# Editing a nanobody against FliW

The target is the flagellar assembly factor FliW from Clostridium.

Target sequence: MANIDSIFNTDIFFKDGLLGLEEYKTYALEMIEENGVFYLLQNKEDRELAFVVINPFTLKEDYEVKLDDKLVEELDIKKEEEVLIVNTVTLGEKKEDFTSNFMAPLIINVANNKGKQIILNDSRYKIKEKIFKE

Starting nanobody, numbered sequentially: QVQLVESGGGLVQAGGSLRLSCAASGSPNISFRMGWYRQAPGKQRELVAVINVLGRTNYADSVEGRSTISSDNAKNTVYLQLSSLKPEDTAVYYCNALIALDPKSEFVLLYWGQGTQVTVSS

Computed backbone of the complex, before any changes:
Amino acid sequence: MANIDSIFNTDIFFKDGLLGLEEYKTYALEMIEENGVFYLLQNKEDRELAFVVINPFTLKEDYEVKLDDKLVEELDIKKEEEVLIVNTVTLGEKKEDFTSNFMAPLIINVANNKGKQIILNDSRYKIKEKIFKE
Amino acid sequence: QVQLVESGGGLVQAGGSLRLSCAASGSPNISFRMGWYRQAPGKQRELVAVINVLGRTNYADSVEGRSTISSDNAKNTVYLQLSSLKPEDTAVYYCNALIALDPKSEFVLLYWGQGTQVTVSS
Repeated sequence: MANIDSIFNTDIFFKDGLLGLEEYKTYALEMIEENGVFYLLQNKEDRELAFVVINPFTLKEDYEVKLDDKLVEELDIKKEEEVLIVNTVTLGEKKEDFTSNFMAPLIINVANNKGKQIILNDSRYKIKEKIFKE
Repeated sequence: QVQLVESGGGLVQAGGSLRLSCAASGSPNISFRMGWYRQAPGKQRELVAVINVLGRTNYADSVEGRSTISSDNAKNTVYLQLSSLKPEDTAVYYCNALIALDPKSEFVLLYWGQGTQVTVSS
């Protein structure tokens, strides 16, 4: 897992944007809470818009994200240590309704600040994985 | 039609206390984070306190030990109790919240209230 501390408050460029909001390309990752698991992916082109993201490995230790050769080339990934993975969170009416999208992680190269949201072809992973246990 | 409505501001003598409240109406979802910021004349808006949906809090150094932020998630309302008030606490206090407009949307929007004036006299 990449050192997430080095990427905070830097501009991250998503050439293809994020699913559903492809026109916005530049985000910054911000720490929301001390010792927490949530981060804010702040849109740098519209400061009122953001995504809540989570480190998916805190929820699913055995989470597997295969980076194909096209993605590795597109993001210029040279070492595994350059890769940061975060997943978006969908809010709900109660905190027990919050989910995270494990099917479409965000892949960030912390060495060059390039990012891409990909869609996994793996039936183990769902768009709406519960975050909070009851 | 999300709206943030602040209340509880006013004039108070130094050493006194105030309780600010902010209700977020029109949101289909619970707020992920709510907070209070303030802006004194001629200064930039600065953080006072934030609380997230898990109840975790963060305070600016200038108010730590003199303030308490709390929330009532069922009412989508945040409160800020300020005590031992000083003239330098005089500012417009703004509430904000991170809110999702649509249960199907993965993004959140930052909403601001219109602000409430707090004036601390000596």

Every structure and binding effect described here is a computational prediction, not a measurement.

## Hydrophobic contacts and the CDR2 edge

Under Phe32→Lys/Asn52→His, the interface is predicted to weaken. In the starting design, Phe32 of CDR1 sits among the target's Ile32, Phe38, Val52 and Leu91, while Asn52 of CDR2 hydrogen-bonds to target Glu33. The candidate has no reliable pose. A charge probably suits that hydrophobic patch poorly, but the two edits cannot be separated.

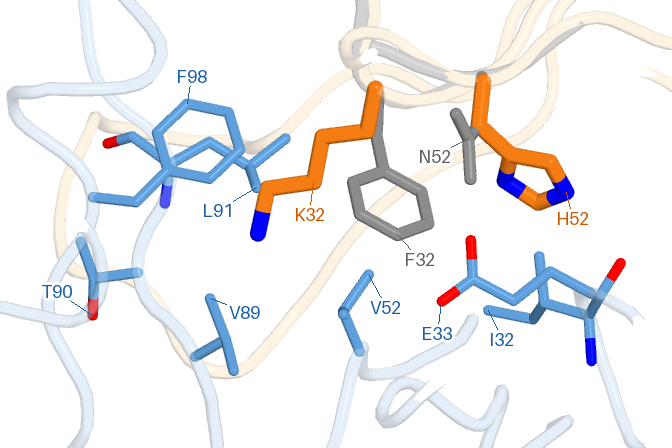
Phe32→Lys/Asn52→His laid onto the earlier pose, with old side chains gray, new ones orange and target residues, including Ile32, Glu33 and Leu91, blue. Each close-up shows one of several predicted models, with close polar atoms joined by dashes; the text counts only contacts that most of the models share.

According to the prediction, Phe107→Thr/Val108→Gly makes the binder worse at holding the target. In CDR3, Phe107 rests against target Leu21, Leu49 and Phe51. Val108 forms a backbone hydrogen bond with target Ala50 and touches target Val52 and Leu91. The candidate's placement is uncertain, but both edits remove nonpolar surface, and glycine may also loosen the backbone pairing.

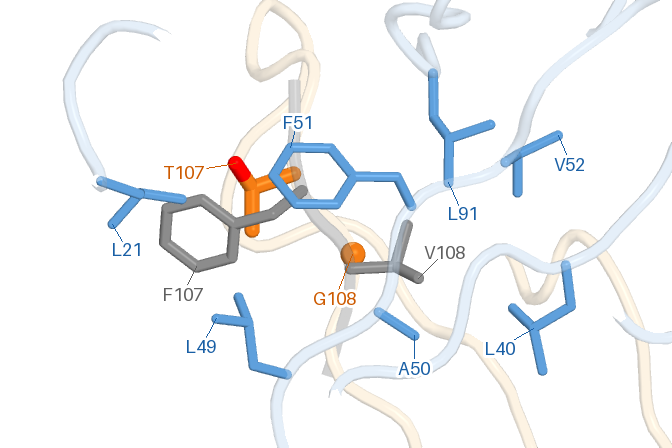
Phe107→Thr/Val108→Gly beside target Leu21, Leu49, Ala50 and Phe51.

Judged against the running best, still the starting design, Pro28→Ser/Phe32→Trp/Glu106→Asp has a looser predicted hold. Pro28 only grazes target Glu93, whereas Glu106 lies against target Phe51 and hydrogen-bonds to target Thr88. No dependable pose emerges. Tryptophan might crowd the hydrophobic patch, or the shorter aspartate might miss its partner.

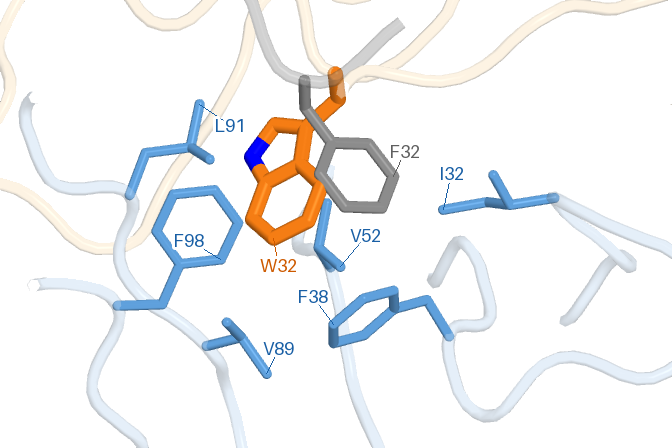
Phe32→Trp among target Ile32, Phe38, Val52 and Leu91.

The Asn29→Ser/Leu109→Ile candidate is expected to bind more avidly than the running best. Ser29 keeps asparagine's contact with target Gly92 and adds target Leu91, on which binder Ala100 stops packing. Ile109 meets target Leu49 just as leucine does. The smaller serine may fit the target loop better, though neither edit is tested alone. Both carry forward.

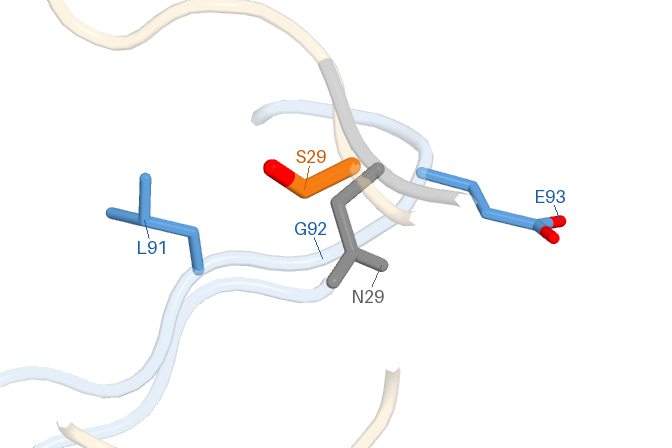
Asn29→Ser beside target Leu91, Gly92 and Glu93.

Think of Ser29→Arg/Arg56→His/Val108→Ile as a large downgrade to predicted binding. In the running best, Ser29 lies against target Leu91 and Gly92, Arg56 forms a salt bridge with target Glu33, and Val108 nestles against target Ala50, Phe51, Val52 and Leu91. The candidate cannot be placed with confidence, so crowding at 29 or 108 and a lost charge pair remain only possibilities.

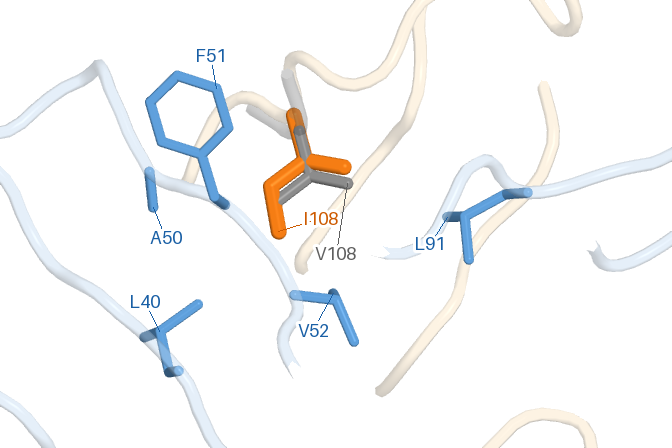
Val108→Ile near target Ala50, Phe51, Val52 and Leu91.

Under Asn52→Thr, the modelled interface becomes neither appreciably stronger nor weaker. Threonine keeps the hydrogen bond to target Glu33, and binder Phe32 adds a contact with target Phe98. Either small polar side chain seems able to serve this carboxylate. Asn52 stays.

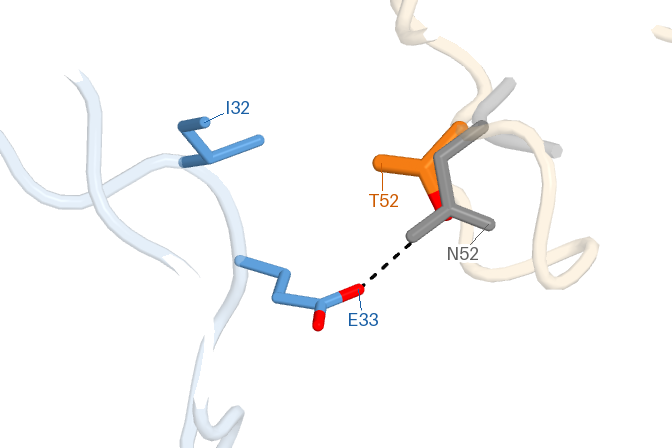
Asn52→Thr beside target Ile32 and Glu33.

By the prediction, Phe32→Leu/Val53→Met/Ala100→His leaves the binder far worse at holding the target. Beforehand, Phe32 occupies its hydrophobic patch, Val53 leans on target Lys95 and Phe98, and Ala100 just brushes target Leu91. Afterward there is no trustworthy pose. Leucine may underfill the patch, while methionine and histidine add bulk that may not fit.

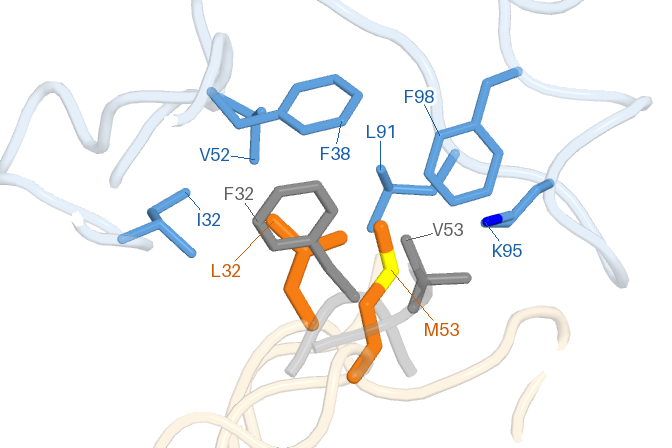
Phe32→Leu/Val53→Met near target Phe38, Leu91, Lys95 and Phe98.

## CDR3 along the target strand

Compared with the running best, Val53→Ser/Glu106→Pro/Phe107→Tyr has a much looser computed hold. The original valine touches target Lys95 and Phe98, the glutamate hydrogen-bonds to target Thr88 and Asn101, and the phenylalanine touches target Leu21 and Phe51. Serine gives up nonpolar surface, but with three edits and an unresolved pose, the contacts do not identify a cause.

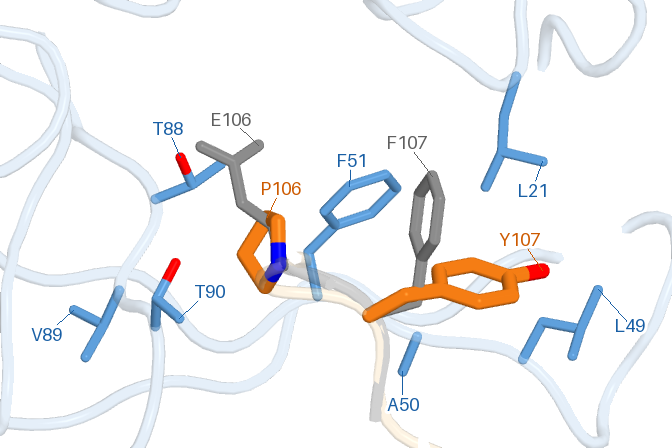
Glu106→Pro/Phe107→Tyr near target Leu21, Phe51 and Thr88.

The Asn58→Lys/Phe107→Tyr/Leu110→Arg candidate is predicted to bind more avidly than the running best. Tyr107 preserves the ring's packing and adds hydrogen bonds to the backbone of target Leu19 and Leu21. Where Leu110 skims target Glu48, Arg110 pairs backbones with it, forms a salt bridge with target Glu30 and hydrogen-bonds to target Gln42. Binder position 58 has no steady contact before or after. The new polar links plausibly share the credit, and all three edits are kept.

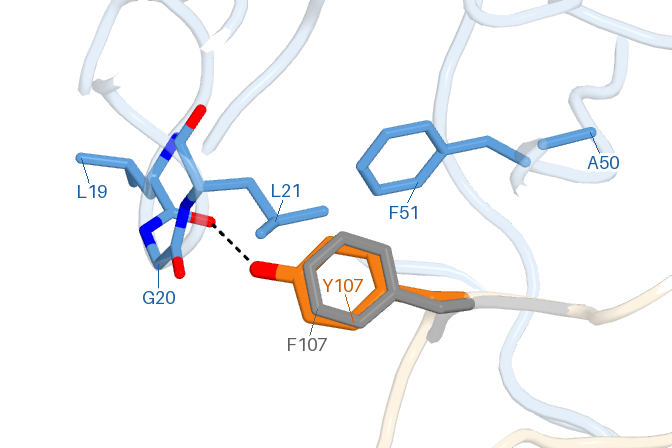
Phe107→Tyr beside target Leu19, Gly20, Leu21 and Phe51.

Ser105→Val/Glu106→Pro counts as an upgrade to predicted binding. Either residue at 105 hardly reaches target Thr90. Pro106 retains the packing on target Phe51 and Thr88 but loses glutamate's hydrogen bonds. In CDR1, Ile30 takes over from Ser29 against target Leu91 and Gly92, while losing its backbone bond to the latter. Proline may help by stiffening CDR3, and both edits carry forward. With Pro106 and Tyr107 now accepted together, Val53→Ser becomes the likeliest cause of the earlier loss, although the surrounding sequence differs.

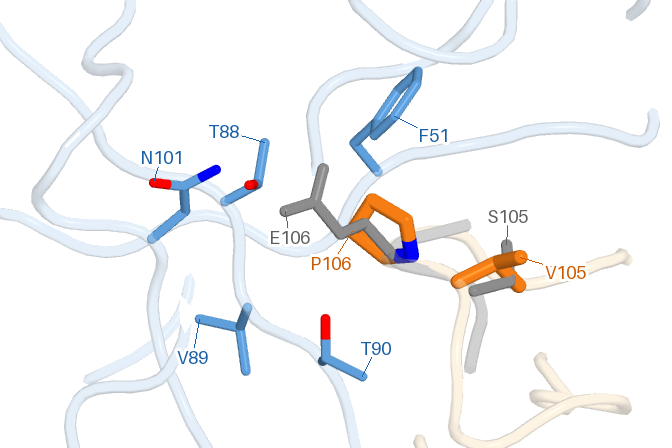
Ser105→Val/Glu106→Pro near target Phe51, Thr88, Thr90 and Asn101.

With Tyr107→Asp, the interface is expected to become weaker. Tyrosine at this stage packs against target Leu21, Leu49 and Phe51, and aspartate keeps only the Leu49 contact. The salt bridge from binder Arg110 to target Glu30 reappears but does not compensate. This single edit suggests that the nonpolar site prefers a broad ring to a short, charged side chain.

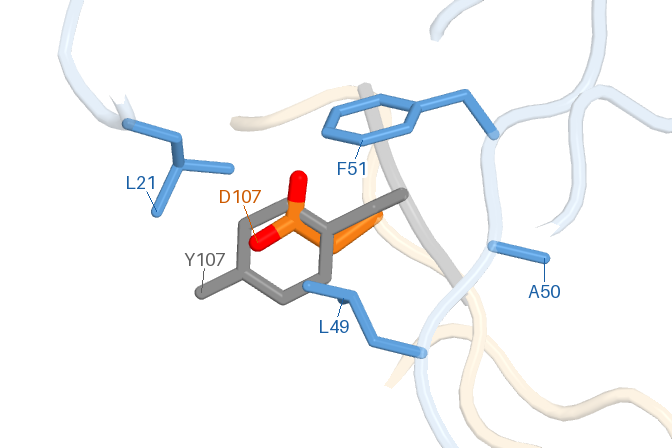
Tyr107→Asp among target Leu21, Leu49 and Phe51.

## CDR1 and the surrounding contacts

The prediction has Ile30→Arg/Arg33→Ala making the binder better at holding the target. Ile30 packs along target Leu91, Gly92 and Glu93, whereas Arg30 only grazes the last. Ala33 loses arginine's faint contact with target Ile32, and binder Ile109 leaves target Leu49. The gains appear in CDR2: Val50 meets target Ile32, Thr57 pairs backbones with target Glu34, and Lys58 reaches target Met31. Removing the bulky Arg33 may let CDR2 settle closer, but the edit is not isolated. Both join the running best.

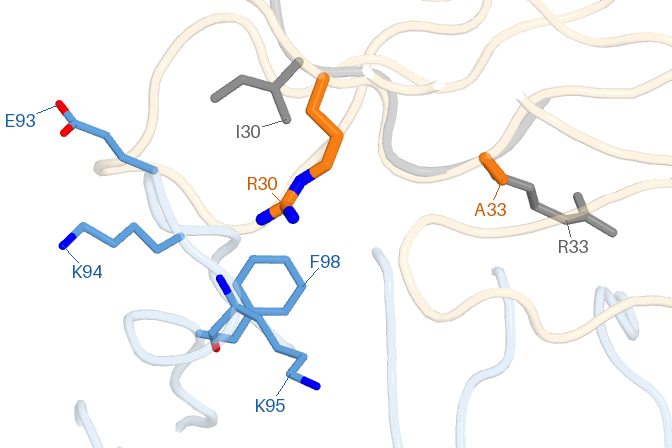
Ile30→Arg/Arg33→Ala, with the old binder laid onto the new pose, near target Glu93, Lys94, Lys95 and Phe98.

Against the running best, the modelled hold of Phe32→Ile/Leu54→Lys/Arg110→Lys is far looser. Binder position 32 trades its contact with target Ileu32's side of the patch for one with target Phe98. Leu54 touches target Phe38, Lys95 and Phe132, while Lys54 retains only the last. Lys110 reproduces all of arginine's interactions, so the likelier costs are the missing ring at 32 and the new charge at 54. Added packing by binder Arg30 and Val108 does not offset the loss.

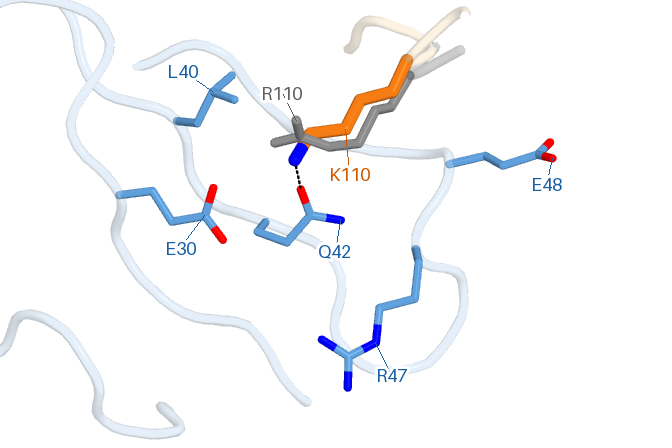
Arg110→Lys beside target Glu30, Gln42 and Glu48.

The Ser31→Leu candidate should, by computation, bind more avidly than the running best. Neither side chain contacts the target steadily. Nearby, binder Ser29 gains target Glu93 and binder Arg30 gains target Leu91 and Gly92, while binder Lys58 loses packing on target Glu34. The benefit appears indirect, perhaps through the shape of CDR1. Leu31 is kept.

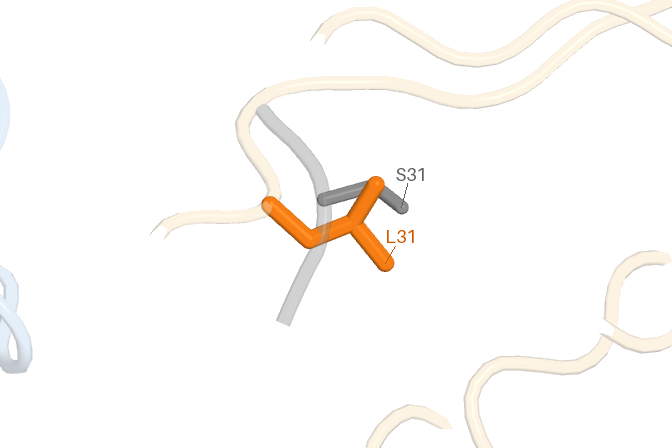
Ser31→Leu, with no target residue close enough to be drawn.

## CDR2 and the acidic loop

Think of Arg56→Lys/Thr57→Lys as roughly neutral for predicted binding. Lys56 still rests on target Glu33 but lacks arginine's salt bridge. Lys57 keeps the hydrogen bond to target Glu34, as is reasonable for a bond between backbones. The salt bridge seems dispensable in this combination, and the running best is unchanged.

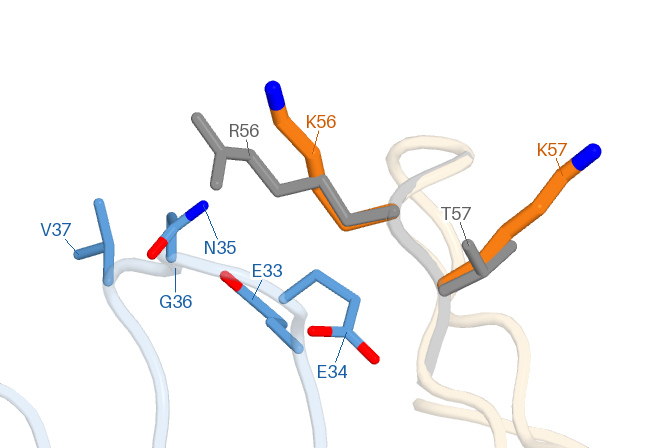
Arg56→Lys/Thr57→Lys beside target Glu33, Glu34 and Asn35.

Under Arg56→Leu/Leu98→Ala, the computed interface stays about as strong. Leu56 likewise touches target Glu33 without a salt bridge. Ala98 loses leucine's contact with target Leu40, which binder Phe32 picks up while leaving target Phe98. Binder Tyr37 gains a hydrogen bond to target Glu30, and binder Ser29 and Val108 each shed a contact. These shifts may balance out, and neither edit is kept.

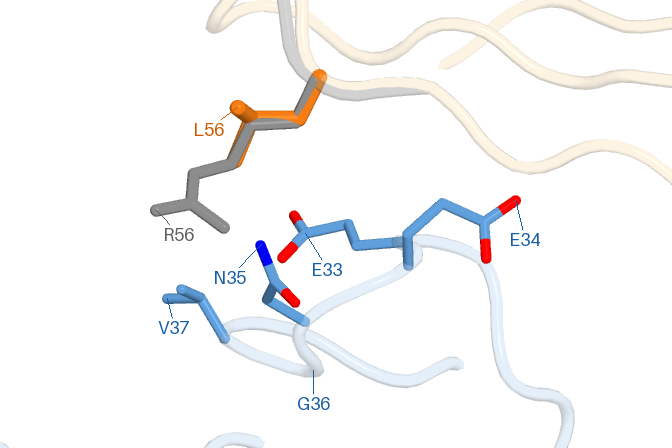
Arg56→Leu beside target Glu33, Glu34 and Val37.

## The whole interface

The overall best is the candidate that adds Ser31→Leu, which also carries Asn29→Ser/Ile30→Arg/Arg33→Ala/Asn58→Lys/Ser105→Val/Glu106→Pro/Phe107→Tyr/Leu109→Ile/Leu110→Arg. Its interface is confidently modelled, and it is predicted to bind far better than the start.

Final sequence: QVQLVESGGGLVQAGGSLRLSCAASGSPSRLFAMGWYRQAPGKQRELVAVINVLGRTKYADSVEGRSTISSDNAKNTVYLQLSSLKPEDTAVYYCNALIALDPKVPYVIRYWGQGTQVTVSS

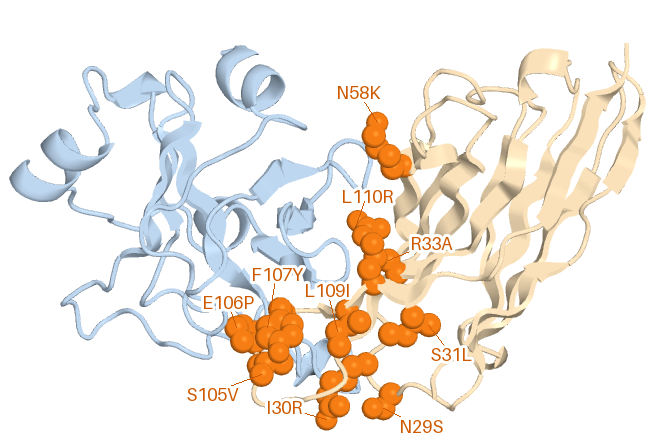
The final complex, with the target pale blue, the binder pale orange and side chains that differ from the start as orange spheres.

The predictions favor a hydrophobic core on the binder: Phe32 against target Ile32, Phe38, Val52 and Leu91, an aromatic ring at 107 against target Leu21, Leu49 and Phe51, and a compact Val108 pairing backbones with target Ala50. The binder's nonpolar Val53, Leu54 and Pro106 extend this surface.

At the rim, they favor a long positive side chain at binder position 110 for target Glu30 and Gln42, a small hydrogen-bond donor at 52 for target Glu33, and CDR2 close enough for Thr57's backbone and Lys58's charge to meet target Glu34. Leucine at binder position 31 helps without steady contact, while 56 tolerates lysine or leucine.

The clearest thing to avoid is aspartate at binder position 107. Every candidate that replaces the binder's Phe32, Val53, Leu54 or Val108 also fares worse in prediction, although always alongside other edits.